# Tuning an antibody Fv against a Pseudomonas response regulator

The target is a response regulator containing CheY-like receiver, AAA-type ATPase and DNA-binding domains, from an unclassified Pseudomonas, and the sequence may be just one domain: MDQPTNAPSTLPRALVVEDEDIVRELVALVLEDLGVETVITKSADEGLAEFEKDPGAWDLVVTDVMTPGRRNGHDLAWAVAQARPELKIIVLSGYPRNPAKRYPDTATYLVKPWSIPQLQRLVNTAVRRSSGDRSVFPEGAGRFE

The starting antibody, numbered sequentially along each chain: VH: DVQLQESGPGLVKPSQSLSLTCSVTGYSIFDRYRWNWIRQFPGNKLEWMGYIGKGGKTSYNPSLKNRVSITRDTSKNQFFLKLNSVTAEDTARYYCTRSRIGNAYWGQGTLVTVSA VL: DIVMTQSQKFMSTSVGDRVSITCKASQNIMMLVAWYQQKPGQSPKLLIYSATQRYTGVPDRFTGSGSGTDFTLTINNMKSEDLADYFCQQFSLLSSTFGAGTKLELK

Backbone model:
């Protein structure tokens, strides 16, 4: 039996949209390691619904492009950018960006295959704001051994 | 600095439960990392049994799910293995470990023999 | 259930050789692999985590490569102290499995 937590969270909070089990669990592990609390959904439709419940609650959005349902990760990224123009978005994509299309300025596209260090660097940038603010990360953050 | 040490009975009779303790020094088990039990059979085969992690959440090897439980006492900085209904096939060296995507810290392991 | 296959149980090698030990996953596991060295009477020691990341203190002659389903641990300039058993391990957040091991022996 685990102990309940006594303190409200002061950690950064991320919305994660990923339907593939292993990728979803890996993204969650990276975020948890960096002291980022997560809310996980399995489609961009669910992600948008969760975002819209409280658009101010988020410090980061991580979404795959291809998800079930009507909307994809590009659609979600645009909706988030319109509602929260300062909020950083990481988009996990199977393809490089199409130069003929527009993308939100706050979205960084991480093209597959990607590595744990690549995602770590993007998350650190997205939630840190300024370099070296170690007070927002747990002891030992960034080490996966 | 971080050290894990297994303790418990070295001999268990068939059909009984195996109970082991992992005592951790140099790091709190409360909120970070996964705290695993891994066993090594005669012949050197390794088997991950399960872990306990943040919030006391557990995950178990499906081949052992009905027999294994892992618990913890954060005030003593210890976590525990219970394996029910043991047979001679459960004879192994039992390790506790700390991990993320890699088990960097291992105890010495404790040999448990299941014999009548 | 994800099976990790180390197809060679034994490998004969000589000091100075480049040795490659392989591990194949039964499905795509991205980079979620660790490699271990184990000498008689000792606990396994972590060499490589996340398929390619060398653990602290591990000599740089040990390298890990691969992603997806095919993974390799390479020892460049093999030394006598590298004679050991080598295991791969896959990590999913729900379960984990080890390969059966590869034993390095002198020719």
């Amino acid at each position: 039996m685990d102990q309940p937590t006594n303190a409200p969270s002061t950690l950064p909070r991320a919305l994660v949209v990923e339907d593939e089990d292993i990728v979803r669990e890996l993204v969650a592990l990276v975020l948890e390691d960096l002291g980022v609390e997560t809310v996980i959904t399995k489609s961009a439709d669910e992600g948008l619904a969760e975002f819209e419940k409280d658009p101010g609650a988020w410090d980061l959005v991580v979404t795959d492009v291809m998800t079930p349902g009507r909307r994809n990760g590009h659609d979600l990224a645009w909706a988030v950018a319109q509602a929260r123009p300062e909020l950083k978005i990481i988009v996990l994509s199977g393809y490089p960006r199409n130069p003929a299309k527009r993308y939100p300025d706050t979205a960084t596209y991480l093209v597959k295959p990607w590595s744990i260090p690549q995602l770590q660097r993007l998350v650190n940038t997205a939630v840190r704001r300024s370099s070296g603010d170690r007070s927002v990360f747990p002891e030992g953050a960034g080490r996966f051994e | 600095d971080v050290q894990l040490q297994e303790s418990g009975p070295g001999l268990v009779k068939p059909s009984q439960s195996l109970s082991l303790t992992c005592s951790v020094t140099g790091y709190s088990i409360f909120d970070r990392y996964r705290w695993n039990w891994i066993r090594q059979f005669p012949g050197n085969k390794l088997e991950w049994m399960g872990y306990i992690g943040k919030g006391g959440k557990t995950s178990y090897n499906p081949s052992l799910k009905n027999r294994v439980s892992i618990t913890r006492d954060t005030s003593k900085n210890q976590f525990f293995l219970k394996l029910n209904s043991v047979t001679a096939e459960d004879t192994a060296r039992y390790y506790c470990t700390r991990s993320r995507i890699g088990n960097a810290y291992w105890g010495q392991g404790t040999l448990v023999t299941v014999s009548a | 259930d994800i099976v990790m296959t180390q197809s060679q149980k034994f490998m004969s090698t000589s000091v100075g050789d480049r040795v490659s030990i392989t591990c194949k996953a039964s499905q795509n596991i991205m980079m979620l692999v660790a490699w271990y060295q184990q000498k008689p009477g000792q606990s396994p020691k972590l060499l490589i985590y996340s398929a390619t990341q060398r653990y602290t203190g591990v000599p740089d002659r040990f390298t890990g490569s691969g992603s997806g389903t095919d993974f390799t641990l390479t020892i460049n300039n093999m030394k006598s102290e590298d004679l050991a058993d080598y295991f791969c391990q896959q990590f999913s957040l729900l379960s984990s499995t080890f390969g059966a091991g590869t034993k390095l022996e002198l020719k």

All structures and binding effects here are computed, not measured.

## 1. Heavy G56I, heavy G102Y and light L94I

Heavy G56 in CDR-H2 has no steady target contact, heavy G102 in CDR-H3 grazes target F144 and E145, and light L94 in CDR-L3 grazes target E25. What happens when both glycines gain large side chains and the leucine becomes isoleucine?

Prediction: The variant is a poorer predicted binder than the parent sequence, and its position on the target is uncertain. The loops may need glycine's flexibility, but no single replacement can be blamed.

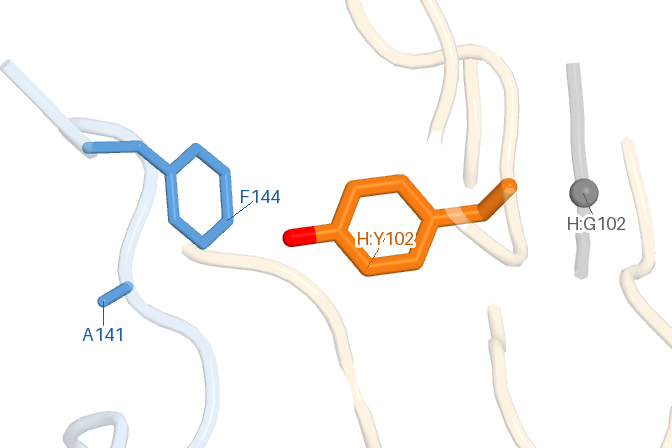
Heavy G102Y with target A141 and F144, with old side chains gray, new ones orange and target residues blue in all close-ups. Here and below, any dashes link polar atoms that lie close in one sampled model; some don't hold up in repeat predictions, and the text doesn't count them.

## 2. Light T52S and L94Y

Light T52 in CDR-L2 makes no lasting contact, and light L94 only brushes target E25. How does the design fare with a smaller residue at 52 and an aromatic ring at 94?

Prediction: It underperforms the parent sequence in silico. No reliable binding mode emerges, and the scant original contacts do not explain why.

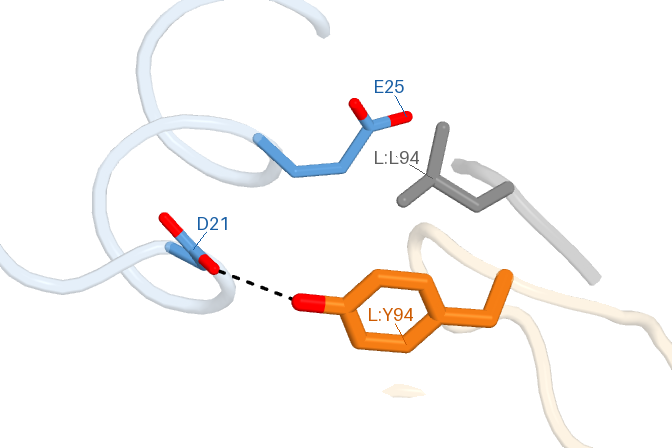
Light L94Y with target D21 and E25.

## 3. Light N28V

Light N28 in CDR-L1 just reaches target I22. Does a hydrophobic valine suit this spot?

Prediction: The replacement is predicted to be damaging, and the variant cannot be docked with confidence. Asparagine can adopt backbone shapes that branched valine resists, so the loop's conformation may matter more than its hydrophobic neighbor.

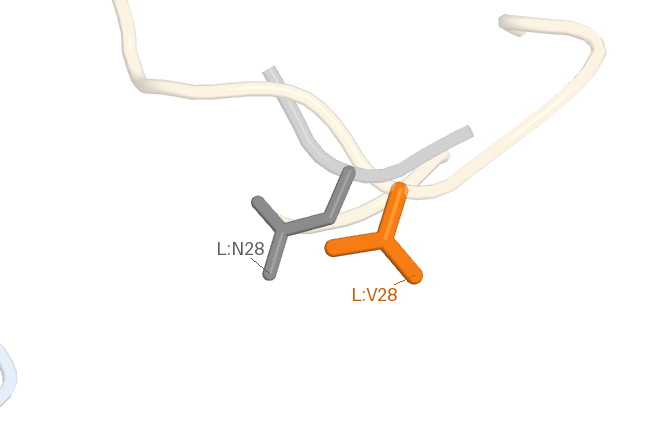
Light N28V laid onto the earlier design's pose, with no target residue close enough to draw.

## 4. Light M31D and L94Y

Light M31 in CDR-L1 rests against target L26, W114 and I116, while light L94 skims target E25. What follows from pairing aspartate at 31 with tyrosine at 94?

Prediction: This pair gives a poorer predicted binder, with no dependable placement. A charge may be costly among those hydrophobic residues in this pose, though the tyrosine could also contribute.

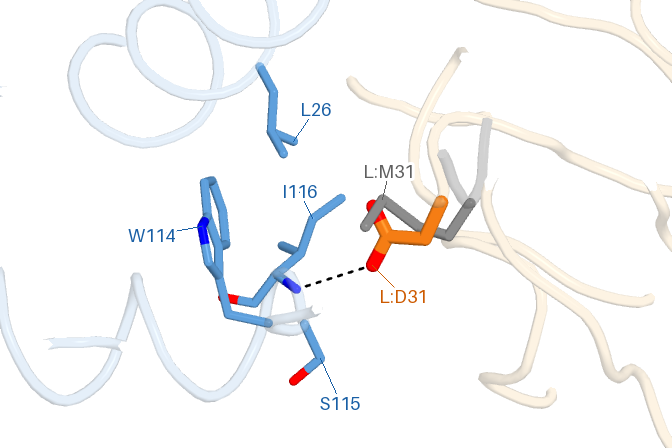
Light M31D with target L26, W114, S115 and I116.

## 5. Heavy D31S and K54R

Heavy D31 in CDR-H1 has no consistent partner, and heavy K54 in CDR-H2 lightly touches target E32. What comes of removing the acid and exchanging one base for another?

Prediction: The variant underperforms in silico and has no well-defined pose. The contacts offer no explanation, and the starting design remains the parent sequence.

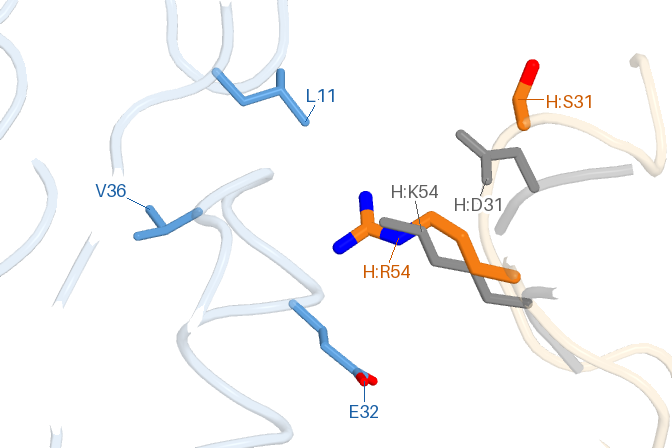
Heavy K54R and D31S with target L11, E32 and V36.

## 6. Heavy K54R, heavy N103S and light L32A

Heavy K54 grazes target E32, heavy N103 in CDR-H3 makes no steady contact, and light L32 in CDR-L1 lies against target I22. How does arginine at 54 do alongside two smaller side chains?

Prediction: The variant is a better predicted binder and becomes the parent sequence. The antibody shifts, bringing light A32 against target L26. Heavy R54 only brushes target L11, and heavy S103 still has no steady partner.

Salt bridges now join heavy R34 to target D33 and heavy K57 to target E32, and heavy R100 hydrogen-bonds to the D33 backbone. Heavy R32 gives up its bonds to target D33 and E139, and heavy I101 leaves target L29. The smaller light A32 may permit this reseating, but the three effects cannot be separated.

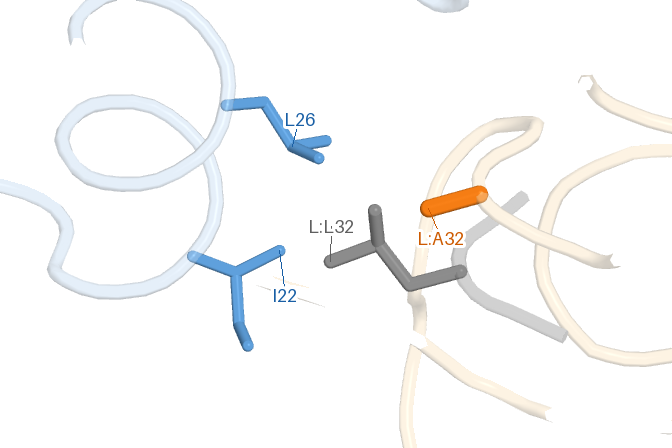
Light L32A with target I22 and L26.

## 7. Light L94Y

In the current parent sequence, light L94 sits against target E25. What does tyrosine do here on its own?

Prediction: It is predicted to be tolerated, with no clear gain, and is not kept. Light Y94 also lies against E25. Light F91 picks up target L29, while heavy R100 loses its hold on the target D33 backbone and F144, and light Y55 leaves target E145. These changes may roughly cancel.

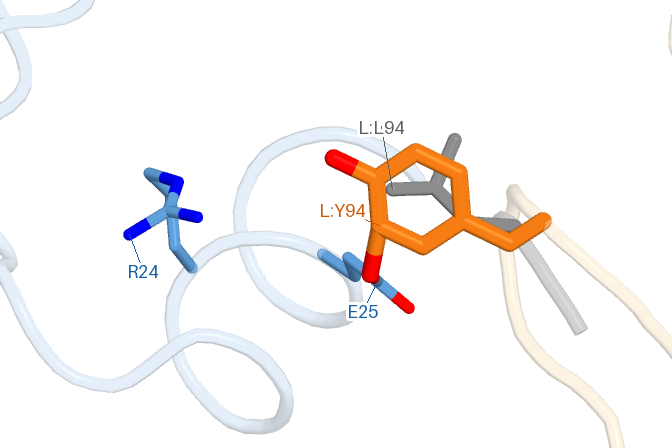
Light L94Y with target R24 and E25.

## 8. Heavy R54K and I101L

Heavy R54 skims target L11, and heavy I101 in CDR-H3 nestles against target I116 and F144. Do two conservative replacements make a difference?

Prediction: Together they are predicted to be damaging, and the pose becomes uncertain. Leucine branches differently from isoleucine and may fit this hydrophobic surface less well, although the return to lysine could matter too.

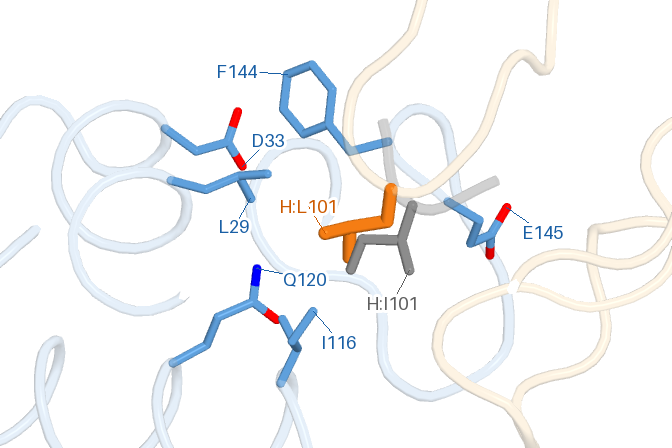
Heavy I101L with target L29, D33, I116, Q120, F144 and E145.

## 9. Light S50G

Light S50 in CDR-L2 hydrogen-bonds to the backbone of target I116 and leans on P117. What is the effect of removing its side chain?

Prediction: The variant is a far poorer predicted binder, with no trustworthy placement. Glycine has no hydroxyl, offers less surface and loosens the loop, any of which could undermine the fit at the start of this target helix.

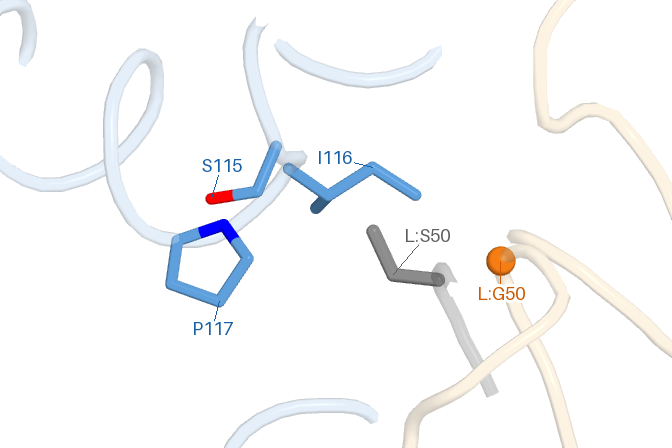
Light S50G with target S115, I116 and P117.

## 10. Heavy Y33E, heavy I101W and light M30I

Heavy Y33 in CDR-H1 grazes target E145, and heavy I101 contacts target I116 and F144. Light M30 in CDR-L1 lies among target V23, L26, P113 and W114. How do an acid, a large ring and a branched side chain fare in these respective places?

Prediction: The variant underperforms by a wide margin in silico, and its binding mode is unresolved. Glutamate may repel E145, tryptophan may crowd its site, and isoleucine lacks methionine's flexible reach. Any of these could be responsible.

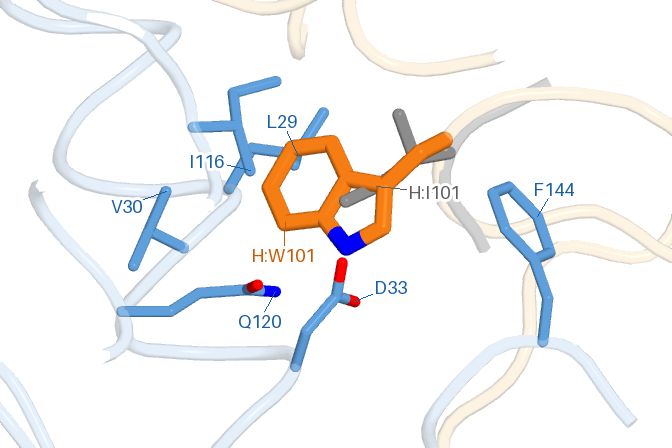
Heavy I101W laid onto the earlier design's pose, with target L29, V30, D33, I116, Q120 and F144.

## 11. Light Q53K and Y55H

In CDR-L2, light Q53 rests on target P117 and light Y55 on target E145. Is this edge of the interface suited to lysine and histidine?

Prediction: The pair is predicted to be severely damaging, leaving no credible pose. Proline offers lysine no countercharge, and histidine has less surface than tyrosine, so either may weaken the packing.

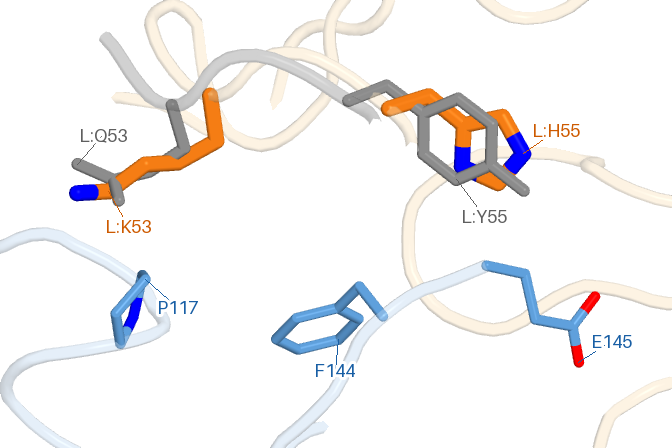
Light Y55H and Q53K with target P117, F144 and E145.

## 12. Heavy G53R

Heavy G53 in CDR-H2 has no steady contact with the target. What happens when it becomes a long, positively charged arginine?

Prediction: The variant far outperforms the parent sequence in silico and takes its place. Heavy R53 lies along target E32 and forms a salt bridge with it. As the pose shifts, heavy R54 also pairs with E32, while heavy K57 lets go. Heavy I101 settles on target L29 and V30, and both it and heavy R100 leave target F144.

This lone replacement earns the credit, probably by reaching the acidic end of the helix and drawing CDR-H3 onto its hydrophobic face.

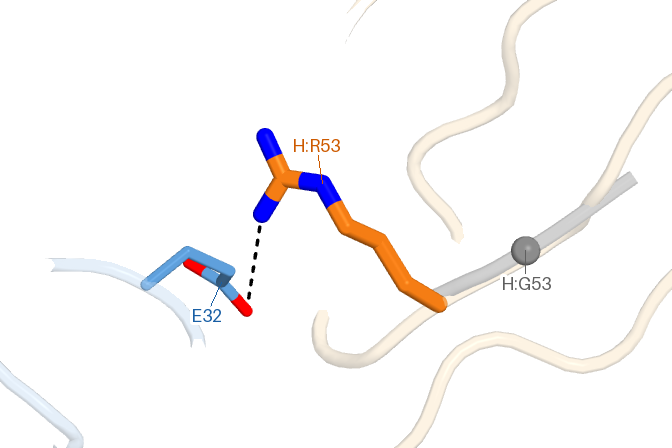
Heavy G53R with target E32.

## 13. Heavy R34Y

Heavy R34 in CDR-H1 lies against target L29 and forms a salt bridge with D33. How does tyrosine compare?

Prediction: The result is a much poorer predicted binder. Heavy Y34 only skims L29 and D33, and the antibody moves. Heavy I101 loses target L29, V30 and its backbone hydrogen bond to D33. New bonds from heavy R32 and R100 to D33, and a contact between light M31 and target W114, apparently cannot compensate. The R34 salt bridge probably helps hold the neighboring packing in place.

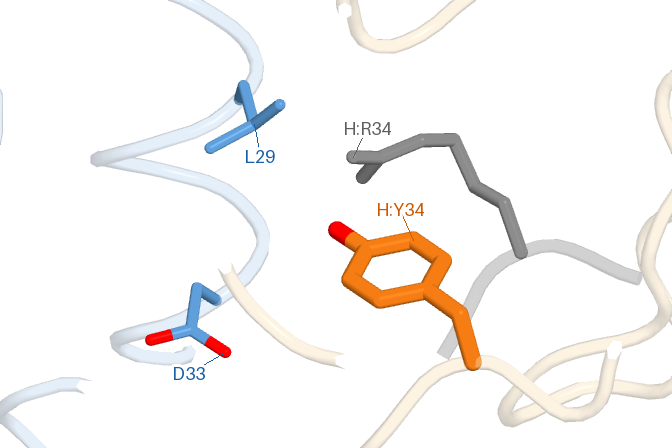
Heavy R34Y with target L29 and D33.

## 14. Light M31D and F91M

Light M31 now rests on target S115, and light F91 in CDR-L3 contacts target L29 and I116. What do aspartate and methionine bring to this setting?

Prediction: The pair is predicted to be advantageous and is carried forward. Light D31 touches target S115 and I116 and hydrogen-bonds to the I116 backbone, while light M91 only grazes L29 and I116. The pose shifts, and heavy R54 settles against target L11. Light Q27, M30 and A32 lose target I22, V23 and L26, respectively.

Aspartate suits the exposed backbone amides at the start of a helix, which may explain the gain, though F91M could share the credit. M31D was part of a poorer predicted binder in variant 4, so its value probably depends on the pose and the accompanying replacements.

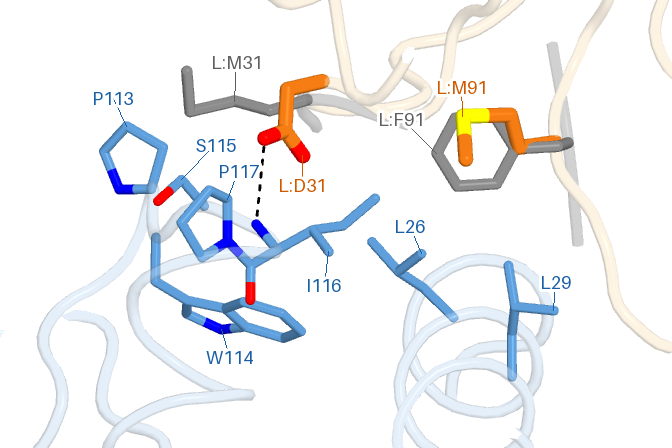
Light M31D and F91M with target L26, L29, P113, W114, S115, I116 and P117.

## What this target wants from a binder

The best design is variant 14, a far better predicted binder than the start, with a confidently modelled interface. It carries heavy G53R, K54R and N103S, and light M31D, L32A and F91M.

Its sequence: VH: DVQLQESGPGLVKPSQSLSLTCSVTGYSIFDRYRWNWIRQFPGNKLEWMGYIRRGGKTSYNPSLKNRVSITRDTSKNQFFLKLNSVTAEDTARYYCTRSRIGSAYWGQGTLVTVSA VL: DIVMTQSQKFMSTSVGDRVSITCKASQNIMDAVAWYQQKPGQSPKLLIYSATQRYTGVPDRFTGSGSGTDFTLTINNMKSEDLADYFCQQMSLLSSTFGAGTKLELK

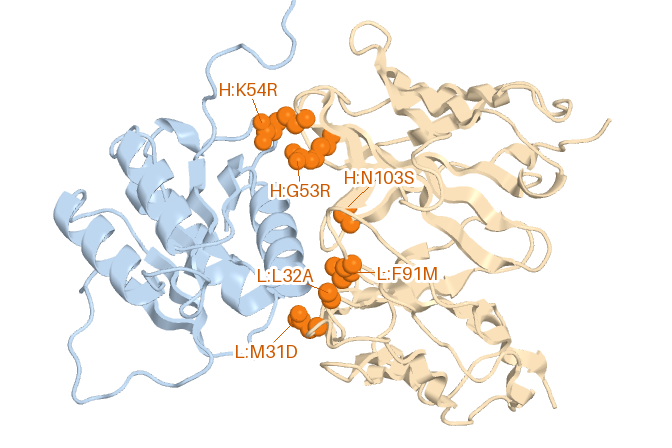
The whole final complex, with the target pale blue, the binder pale orange and side chains that differ from the start as orange spheres.

The predictions favor arginines facing the target's acidic patch. Heavy R34 pairs with target D33, heavy R53 with E32 and heavy R54 with E37. Single replacements support the first two most directly.

Beside that patch, they favor aliphatic side chains. Heavy I101 covers target L29, V30 and I116, light M30 meets L26 and W114, and light L93 lies on A28, L29 and E32. Around target S115 to P117, the favored residues are polar: light D31 for the I116 backbone, with light S50 and Q53 fitting closely nearby. Light 94 accepts leucine or tyrosine in the one direct comparison.

The predictions argue against tyrosine at heavy 34, glycine at light 50 and, in the starting pose, valine at light 28. Changes at heavy 101 and at light 30, 53 and 55 also call for caution, though they appear only in combinations.